Scientist: A tryptophan sits on a loop beside a helical patch rich in alanine and valine. That is our site on a Fur family transcriptional regulator from Mycobacteriaceae, and the binder is a nanobody.

The target is: MTTADTLAVREQLVAVLRAADRPMTSAELAGVLPWQTHRLDVGCELVCHAPRRPAAMRVVECHRSWHLVSRPRSSQDSRTGIYRHLRSLAREGIIRSIPLGPRKVQWEFVGE

The starting design is: EVQLVESGGGLVQAGGSLRLSCVASGITSKDFAMAWYRQPPGNERDWVATIIADLTSYADSVKGRFTVSRDNAKNTLYLQMNSLEPEDTATYYCWDVFRQIWGQGTLVTVSS

Predicted starting complex, target first:
């Protein structure tokens, strides 16, 4: 969301891929990253009292009509998605994509 | 086979401190990449902290109170927990980022 968050997630992705001894998919990478805190503009019925809450969401702050929540990263979600960061890193030549099939890719660190 | 063994849990009064340890056997990665999660009673696992090489990250609920560190010579991950609150009561798990394996967990109970 913020420029600082973008720099942090990009640094984390490079650190993971540099340390990895194998290529990793976007889903694998999303699963190993620190969770992201972001704002949800929804009331308590959809967050605090929801009959079916996302399993890995935590409420950080409740303001009744909006909430600050912490959620794991995901592959392509608009808020928590990391795919755009992976594409940007690949465009810069820091990592590269390895196709596994239609719509499925792995990523690996290129180095210097 | 790789195994993760957590220790250091126990009963502690609110405001107290504990240090958890996670000993890893058979780790062969170039860099250290591990995390702490916790499962409060009746809830799903929450992310607590991650260390990837020299990068550390913390969940908002524990920032400033918990510190993750490592001892590469002993293949050990630590979680120093200060200013404990009853809401920190959970089973704490260490997790190997690249092998995606969990330890068996160590119970921390914080009494008010």
């Amino acid at each position: 969301m913020t420029t600082a968050d973008t720099l942090a997630v990009r640094e984390q992705l490079v650190a993971v891929l540099r340390a990895a001894d194998r290529p990793m998919t976007s889903a694998e990478l999303a699963g190993v990253l620190p969770w992201q805190t972001h704002r949800l503009d929804v009331g308590c019925e959809l967050v605090c009292h929801a009959p079916r809450r996302p399993a890995a969401m935590r409420v950080v702050e409740c303001h009744r009509s909006w909430h600050l929540v912490s959620r794991p990263r995901s592959s392509q979600d608009s808020r928590t998605g990391i795919y755009r960061h992976l594409r940007s890193l690949a465009r810069e030549g820091i990592i590269r994509s390895i196709p596994l099939g239609p719509r499925k890719v792995q990523w690996e660190f290129v180095g210097e | 086979e790789v195994q993760l063994v957590e220790s250091g849990g126990g009963l502690v009064q609110a405001g107290g401190s504990l240090r958890l340890s996670c000993v890893a056997s058979g780790i062969t990665s170039k860099d250290f990449a591990m995390a702490w999660y916790r499962q409060p009673p009746g809830n799903e696992r929450d992310w607590v902290a991650t260390i990837i090489a020299d990068l550390t990250s913390y969940a908002d609920s524990v920032k400033g109170r918990f510190t993750v560190s490592r001892d590469n010579a002993k293949n050990t991950l630590y979680l120093q927990m200060n200013s404990l609150e009853p809401e920190d009561t959970a089973t704490y798990y260490c997790w190997d980022v690249f092998r995606q394996i969990w330890g068996q967990g160590t119970l921390v109970t914080v009494s008010s």

How do they meet?

Colleague: Every structure and shift in binding here is computed, with no measurement to confirm it. Numbering runs sequentially along each chain. The binder's framework Trp47 rests against that tryptophan, target Trp35. Its CDR2 loop puts Ile52 against target Ala15 and Val16, while CDR3 brings Val97 to target Val32.

Scientist: Do A53G and S57T, both in CDR2, improve binding?

Colleague: Yes, predicted binding improves greatly, and this becomes the working design. Ser57 hydrogen-bonds to target Gln12 and meets Pro34, whereas Thr57 only grazes Val32. Gly53 brushes target Ala19, where Ala53 has no steady contact. The binder shifts, and its Thr50 now lies against target Val32 and hydrogen-bonds to its backbone. That reseating may explain the gain, though neither change is isolated.

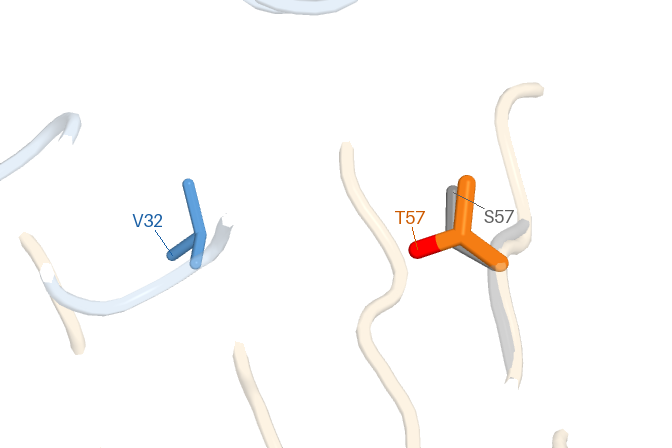
S57T near target Val32, with the old binder overlaid on the new pose, the old side chain gray, the new orange and target residues blue. In every panel, a dashed line is a polar contact in that particular model; the text follows the consensus of the predictions, so the two can differ.

Scientist: Should I52F with V97N bind worse than the working design?

Colleague: Yes, far worse in the prediction, with no reliable placement. In the working design, Ile52 covers target Val16, Ala19, Ala20 and Val32, and Val97 meets target Glu28 and Val32. A polar asparagine may suit that partly greasy surface poorly, but the two effects can't be separated.

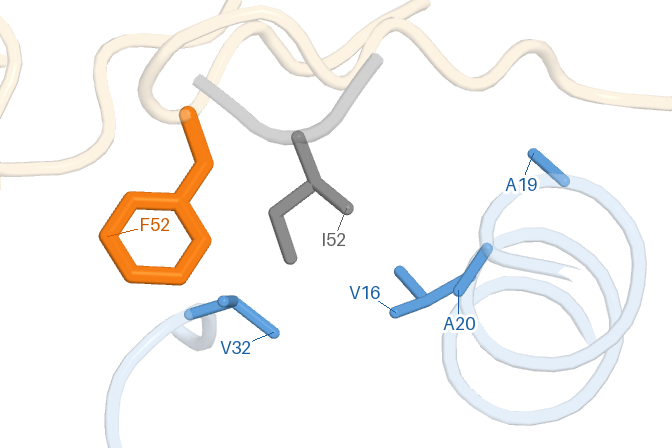
I52F among target Val16, Ala19, Ala20 and Val32.

Scientist: Do D31V, M34Y and T57S disrupt association?

Colleague: Yes, modelled association is badly disrupted. In CDR1, Val31 gains contact with target Ala19, while position 34 still has no steady partner. Ser57 returns to target Pro34, the pose moves, and binder Thr50 loses its hold on target Val32. This hints that Thr57 helps set the newer pose.

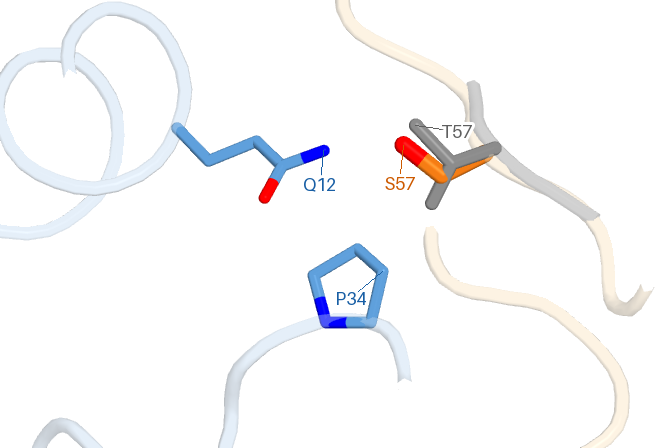
T57S near target Gln12 and Pro34, with the old binder overlaid on the new pose.

Scientist: Does the variant with T50R, I52M and W95I bind better?

Colleague: No, predicted binding declines steeply, and no convincing pose emerges. The changes affect Thr50's grip on target Val32, Ile52's nonpolar contacts, and CDR3 Trp95's contact with target Gly31. Arginine may be too long for the space threonine occupies.

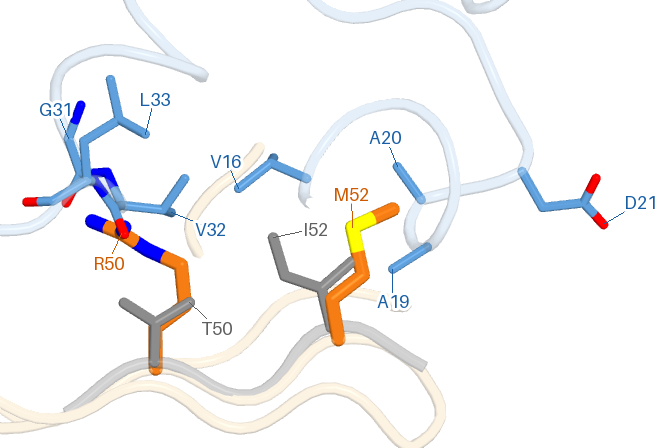
I52M and T50R overlaid on the earlier pose, near target Val16, Ala19 and Val32.

Scientist: Should T50S, L55I and F98L weaken binding?

Colleague: Yes, it is expected to be much weaker, and the placement is uncertain. In the working design, CDR2 Leu55 lies along target Ala15, Val16 and Ala19, and CDR3 Phe98 against target Arg22, Met24 and Glu28. The changes look conservative, but removing a methyl, moving a branch and losing a ring could loosen three contact points together.

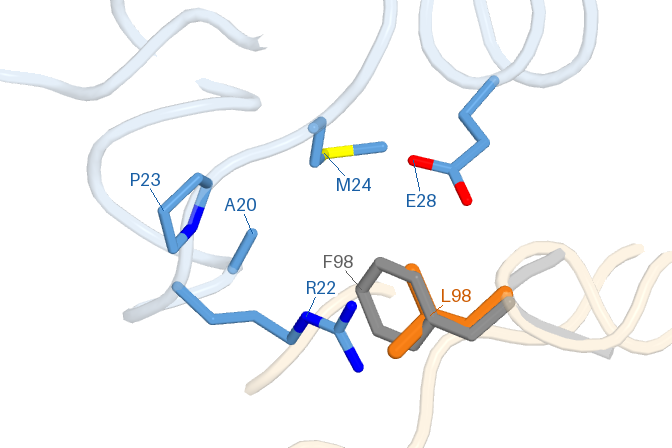
F98L overlaid on the earlier pose, near target Arg22, Met24 and Glu28.

Scientist: Is association disrupted by W95S and F98D?

Colleague: Yes, severely in the model, which finds no dependable arrangement. CDR3 loses the rings that cover target Gly31 and Met24. Small polar side chains probably can't replace that surface, and aspartate might be repelled by target Glu28.

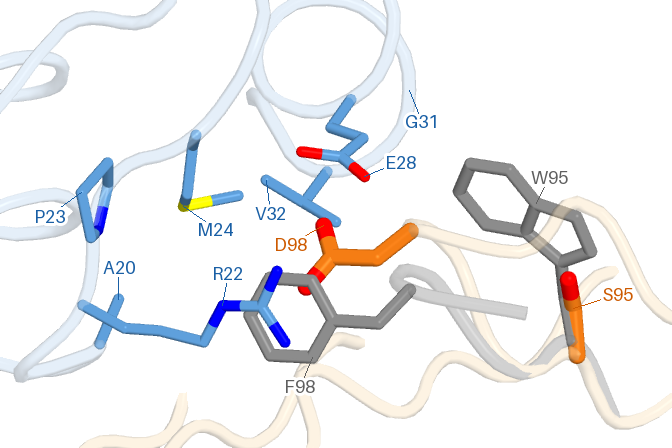
F98D and W95S overlaid on the earlier pose, near target Met24, Glu28 and Gly31.

Scientist: Is binding improved by L55H, V97W and F98K?

Colleague: No, computed binding falls sharply, leaving the new contacts unknown. Histidine is more polar than the leucine on the target helix, tryptophan could crowd target Glu28 and Val32, and lysine offers target Met24 no flat face. Any of these might contribute.

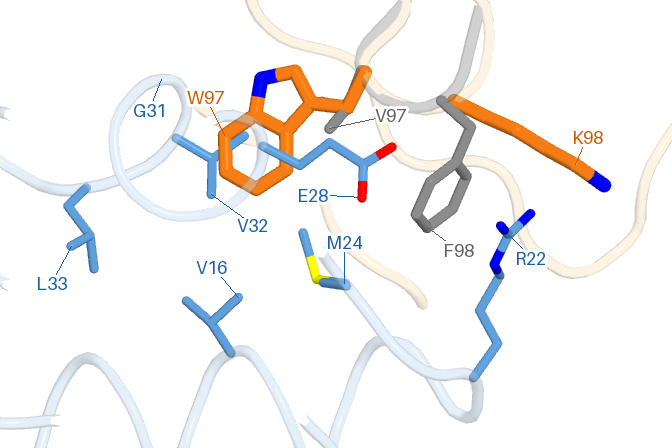
V97W and F98K overlaid on the earlier pose, near target Met24, Glu28 and Val32.

Scientist: Would G53V with T57K bind worse?

Colleague: Yes, it is predicted to bind far worse, without a settled pose. Gly53 and Thr57 only skim target Ala19 and Val32, so lost contacts explain little. The replacements may instead disturb how CDR2 bends or sits.

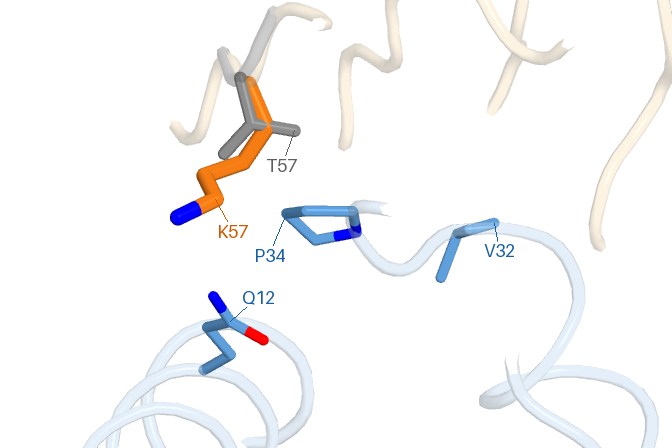
T57K overlaid on the earlier pose, near target Gln12, Val32 and Pro34.

Scientist: Do I52R and F98R interfere with association?

Colleague: Yes, predicted association suffers heavily, and the binder can't be placed with confidence. Two hydrophobic contact residues become charged. Burying arginine among the target valines and alanines that Ile52 covers would probably be costly, since they can't replace the water it sheds.

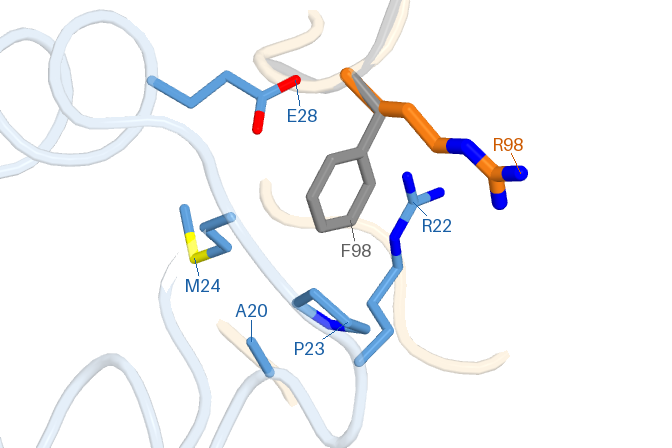
F98R overlaid on the earlier pose, near target Arg22, Met24 and Glu28.

Scientist: Does pairing I52F with F98R improve binding?

Colleague: No, modelled binding drops far below the working design's, with no trustworthy pose. Position 52 stays hydrophobic here, which casts suspicion on Arg98. It might pair with target Glu28, but it gives up the ring and brings positive charge near target Arg22.

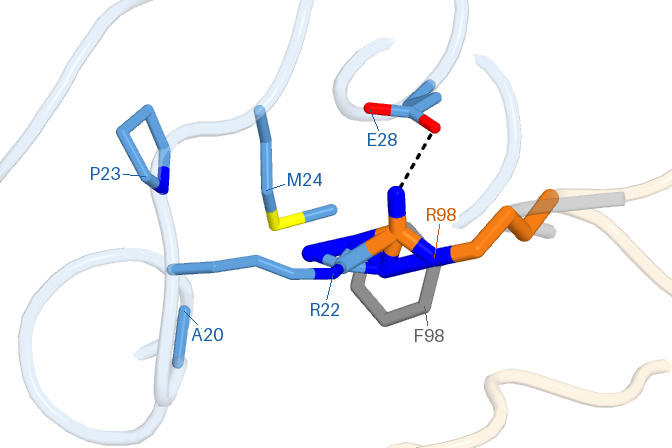
F98R beside target Arg22, Met24 and Glu28.

Scientist: Should the I52L and G53A variant bind less well?

Colleague: Yes, much less well by prediction. Leu52 keeps target Ala19 and Ala20 and reaches Met24, but loses Val16 and Val32. Ala53 grazes target Ala19, as glycine does. Reaching both valines may matter more than hydrophobicity alone, though restoring alanine could also constrain the loop.

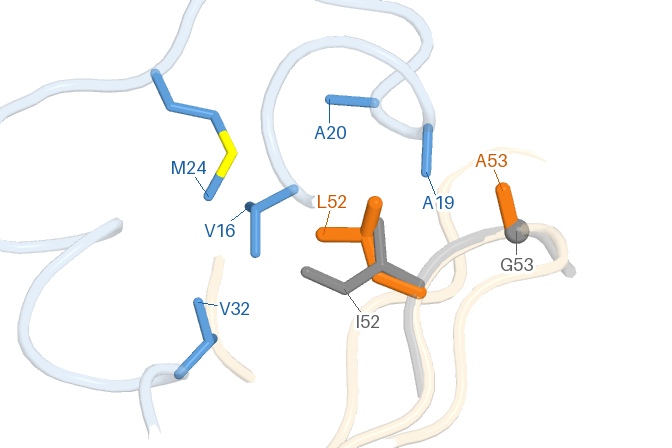
I52L and G53A near target Val16, Ala19, Met24 and Val32.

Scientist: Do T50D, L55F and F98K disrupt association?

Colleague: Yes, the computed loss is large, and no clear pose remains. Aspartate puts a charge where Thr50 meets the side chain and backbone of target Val32, a plausible penalty. Phe98's ring goes too, so this says little about Phe55 against the target helix.

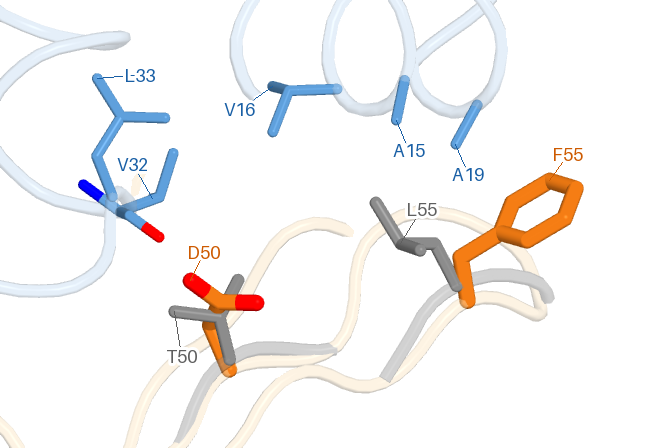
L55F and T50D overlaid on the earlier pose, near target Ala15, Val16 and Val32.

Scientist: Do G53R and F98Q strengthen binding?

Colleague: No, predicted binding declines. Arg53 turns a glancing contact with target Ala19 into a close one, with a hydrogen bond to its backbone. But Gln98 loses target Met24 and only brushes Arg22 and Glu28, while binder Ile52 leaves target Val32. The lost packing seems to outweigh the new bond.

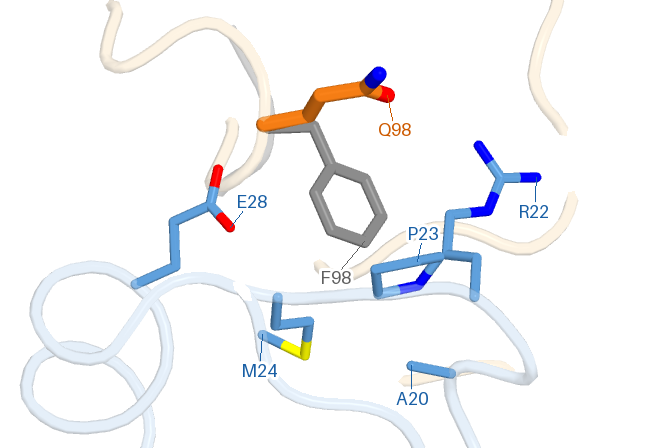
F98Q beside target Arg22, Met24 and Glu28.

Scientist: Should G53D with F98L bind worse than the working design?

Colleague: Yes, far worse in the model, with its position unresolved. Leucine may cover target Arg22, Met24 and Glu28 less fully than phenylalanine, and aspartate adds charge near target Ala19 while restricting the loop.

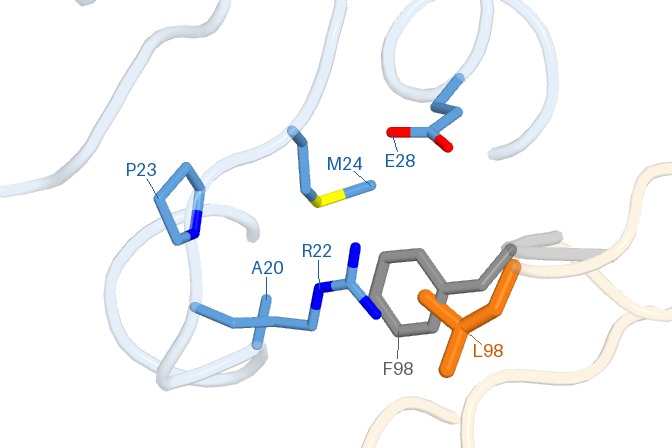
F98L overlaid on the earlier pose, near target Arg22, Met24 and Glu28.

Scientist: Is association impaired by I52P and F98Y?

Colleague: Yes, it is predicted to be greatly impaired, with no credible pose. Proline could distort CDR2 and surrender Ile52's reach across the target valines. Tyrosine keeps a ring for target Met24, and its added hydroxyl can't be judged separately.

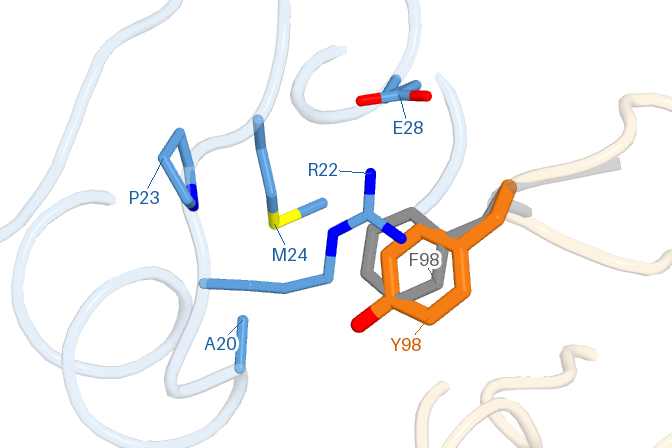
F98Y overlaid on the earlier pose, near target Arg22, Met24 and Glu28.

Scientist: Do I52F, L55Y and Q100E improve binding?

Colleague: Yes, predicted binding improves, and this becomes the working design. Phe52 keeps target Val16, Ala20 and Val32 and trades Ala19 for Met24. Tyr55 stays on target Ala15 and Val16 but leaves Ala19. In CDR3, Glu100 loses glutamine's faint contact with target Glu28. Elsewhere, binder Asp31 reaches target Arg22, while some framework contacts go. Phe52 bridging the valines and methionine may help, though no change earns the credit alone. It also suggests that the earlier I52F variants suffer from their accompanying changes.

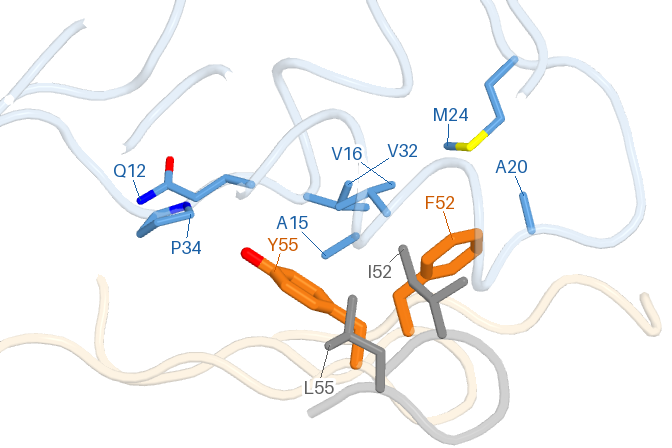
I52F and L55Y near target Ala15, Val16, Ala20, Met24 and Val32.

Scientist: Which design comes out best overall?

Colleague: That one, carrying I52F, A53G, L55Y, S57T and Q100E. It is predicted to bind far better than the start, with moderate confidence in its interface.

Its sequence is: EVQLVESGGGLVQAGGSLRLSCVASGITSKDFAMAWYRQPPGNERDWVATIFGDYTTYADSVKGRFTVSRDNAKNTLYLQMNSLEPEDTATYYCWDVFREIWGQGTLVTVSS

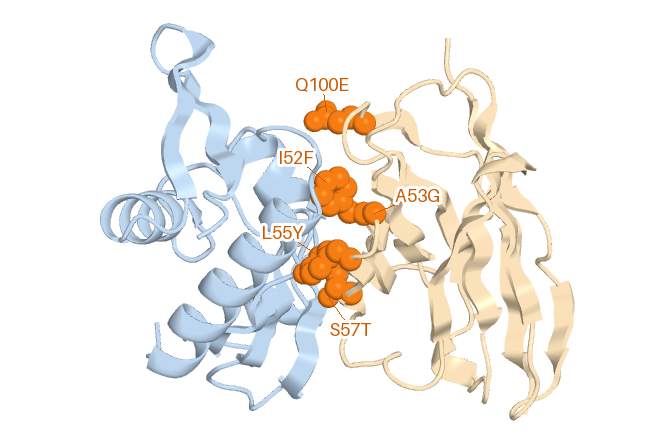
The final complex, with the target pale blue, the binder pale orange and side chains that differ from the start as orange spheres.

Scientist: What does this target want from a binder?

Colleague: The predictions favor broad hydrophobic cover of its helical patch. Binder Phe52 spans target Val16, Ala20, Met24 and Val32, flanked by Tyr55 on target Ala15 and Val16 and by Phe98 on target Met24, Glu28 and Val32. Around those rings they favor compact binder residues: Gly53, Thr50 on target Val32, Thr57 on target Pro34 and Val97 on target Gly31. Framework Tyr37 and Trp47 meet target Trp35, while binder Asp31 and Asp46 form salt bridges with target Arg22 and Arg58, respectively.

They disfavor charge at binder positions 50 and 52, losing contact with the two target valines, and replacing binder Phe98. Every variant combines changes, so each of those cautions is an inference.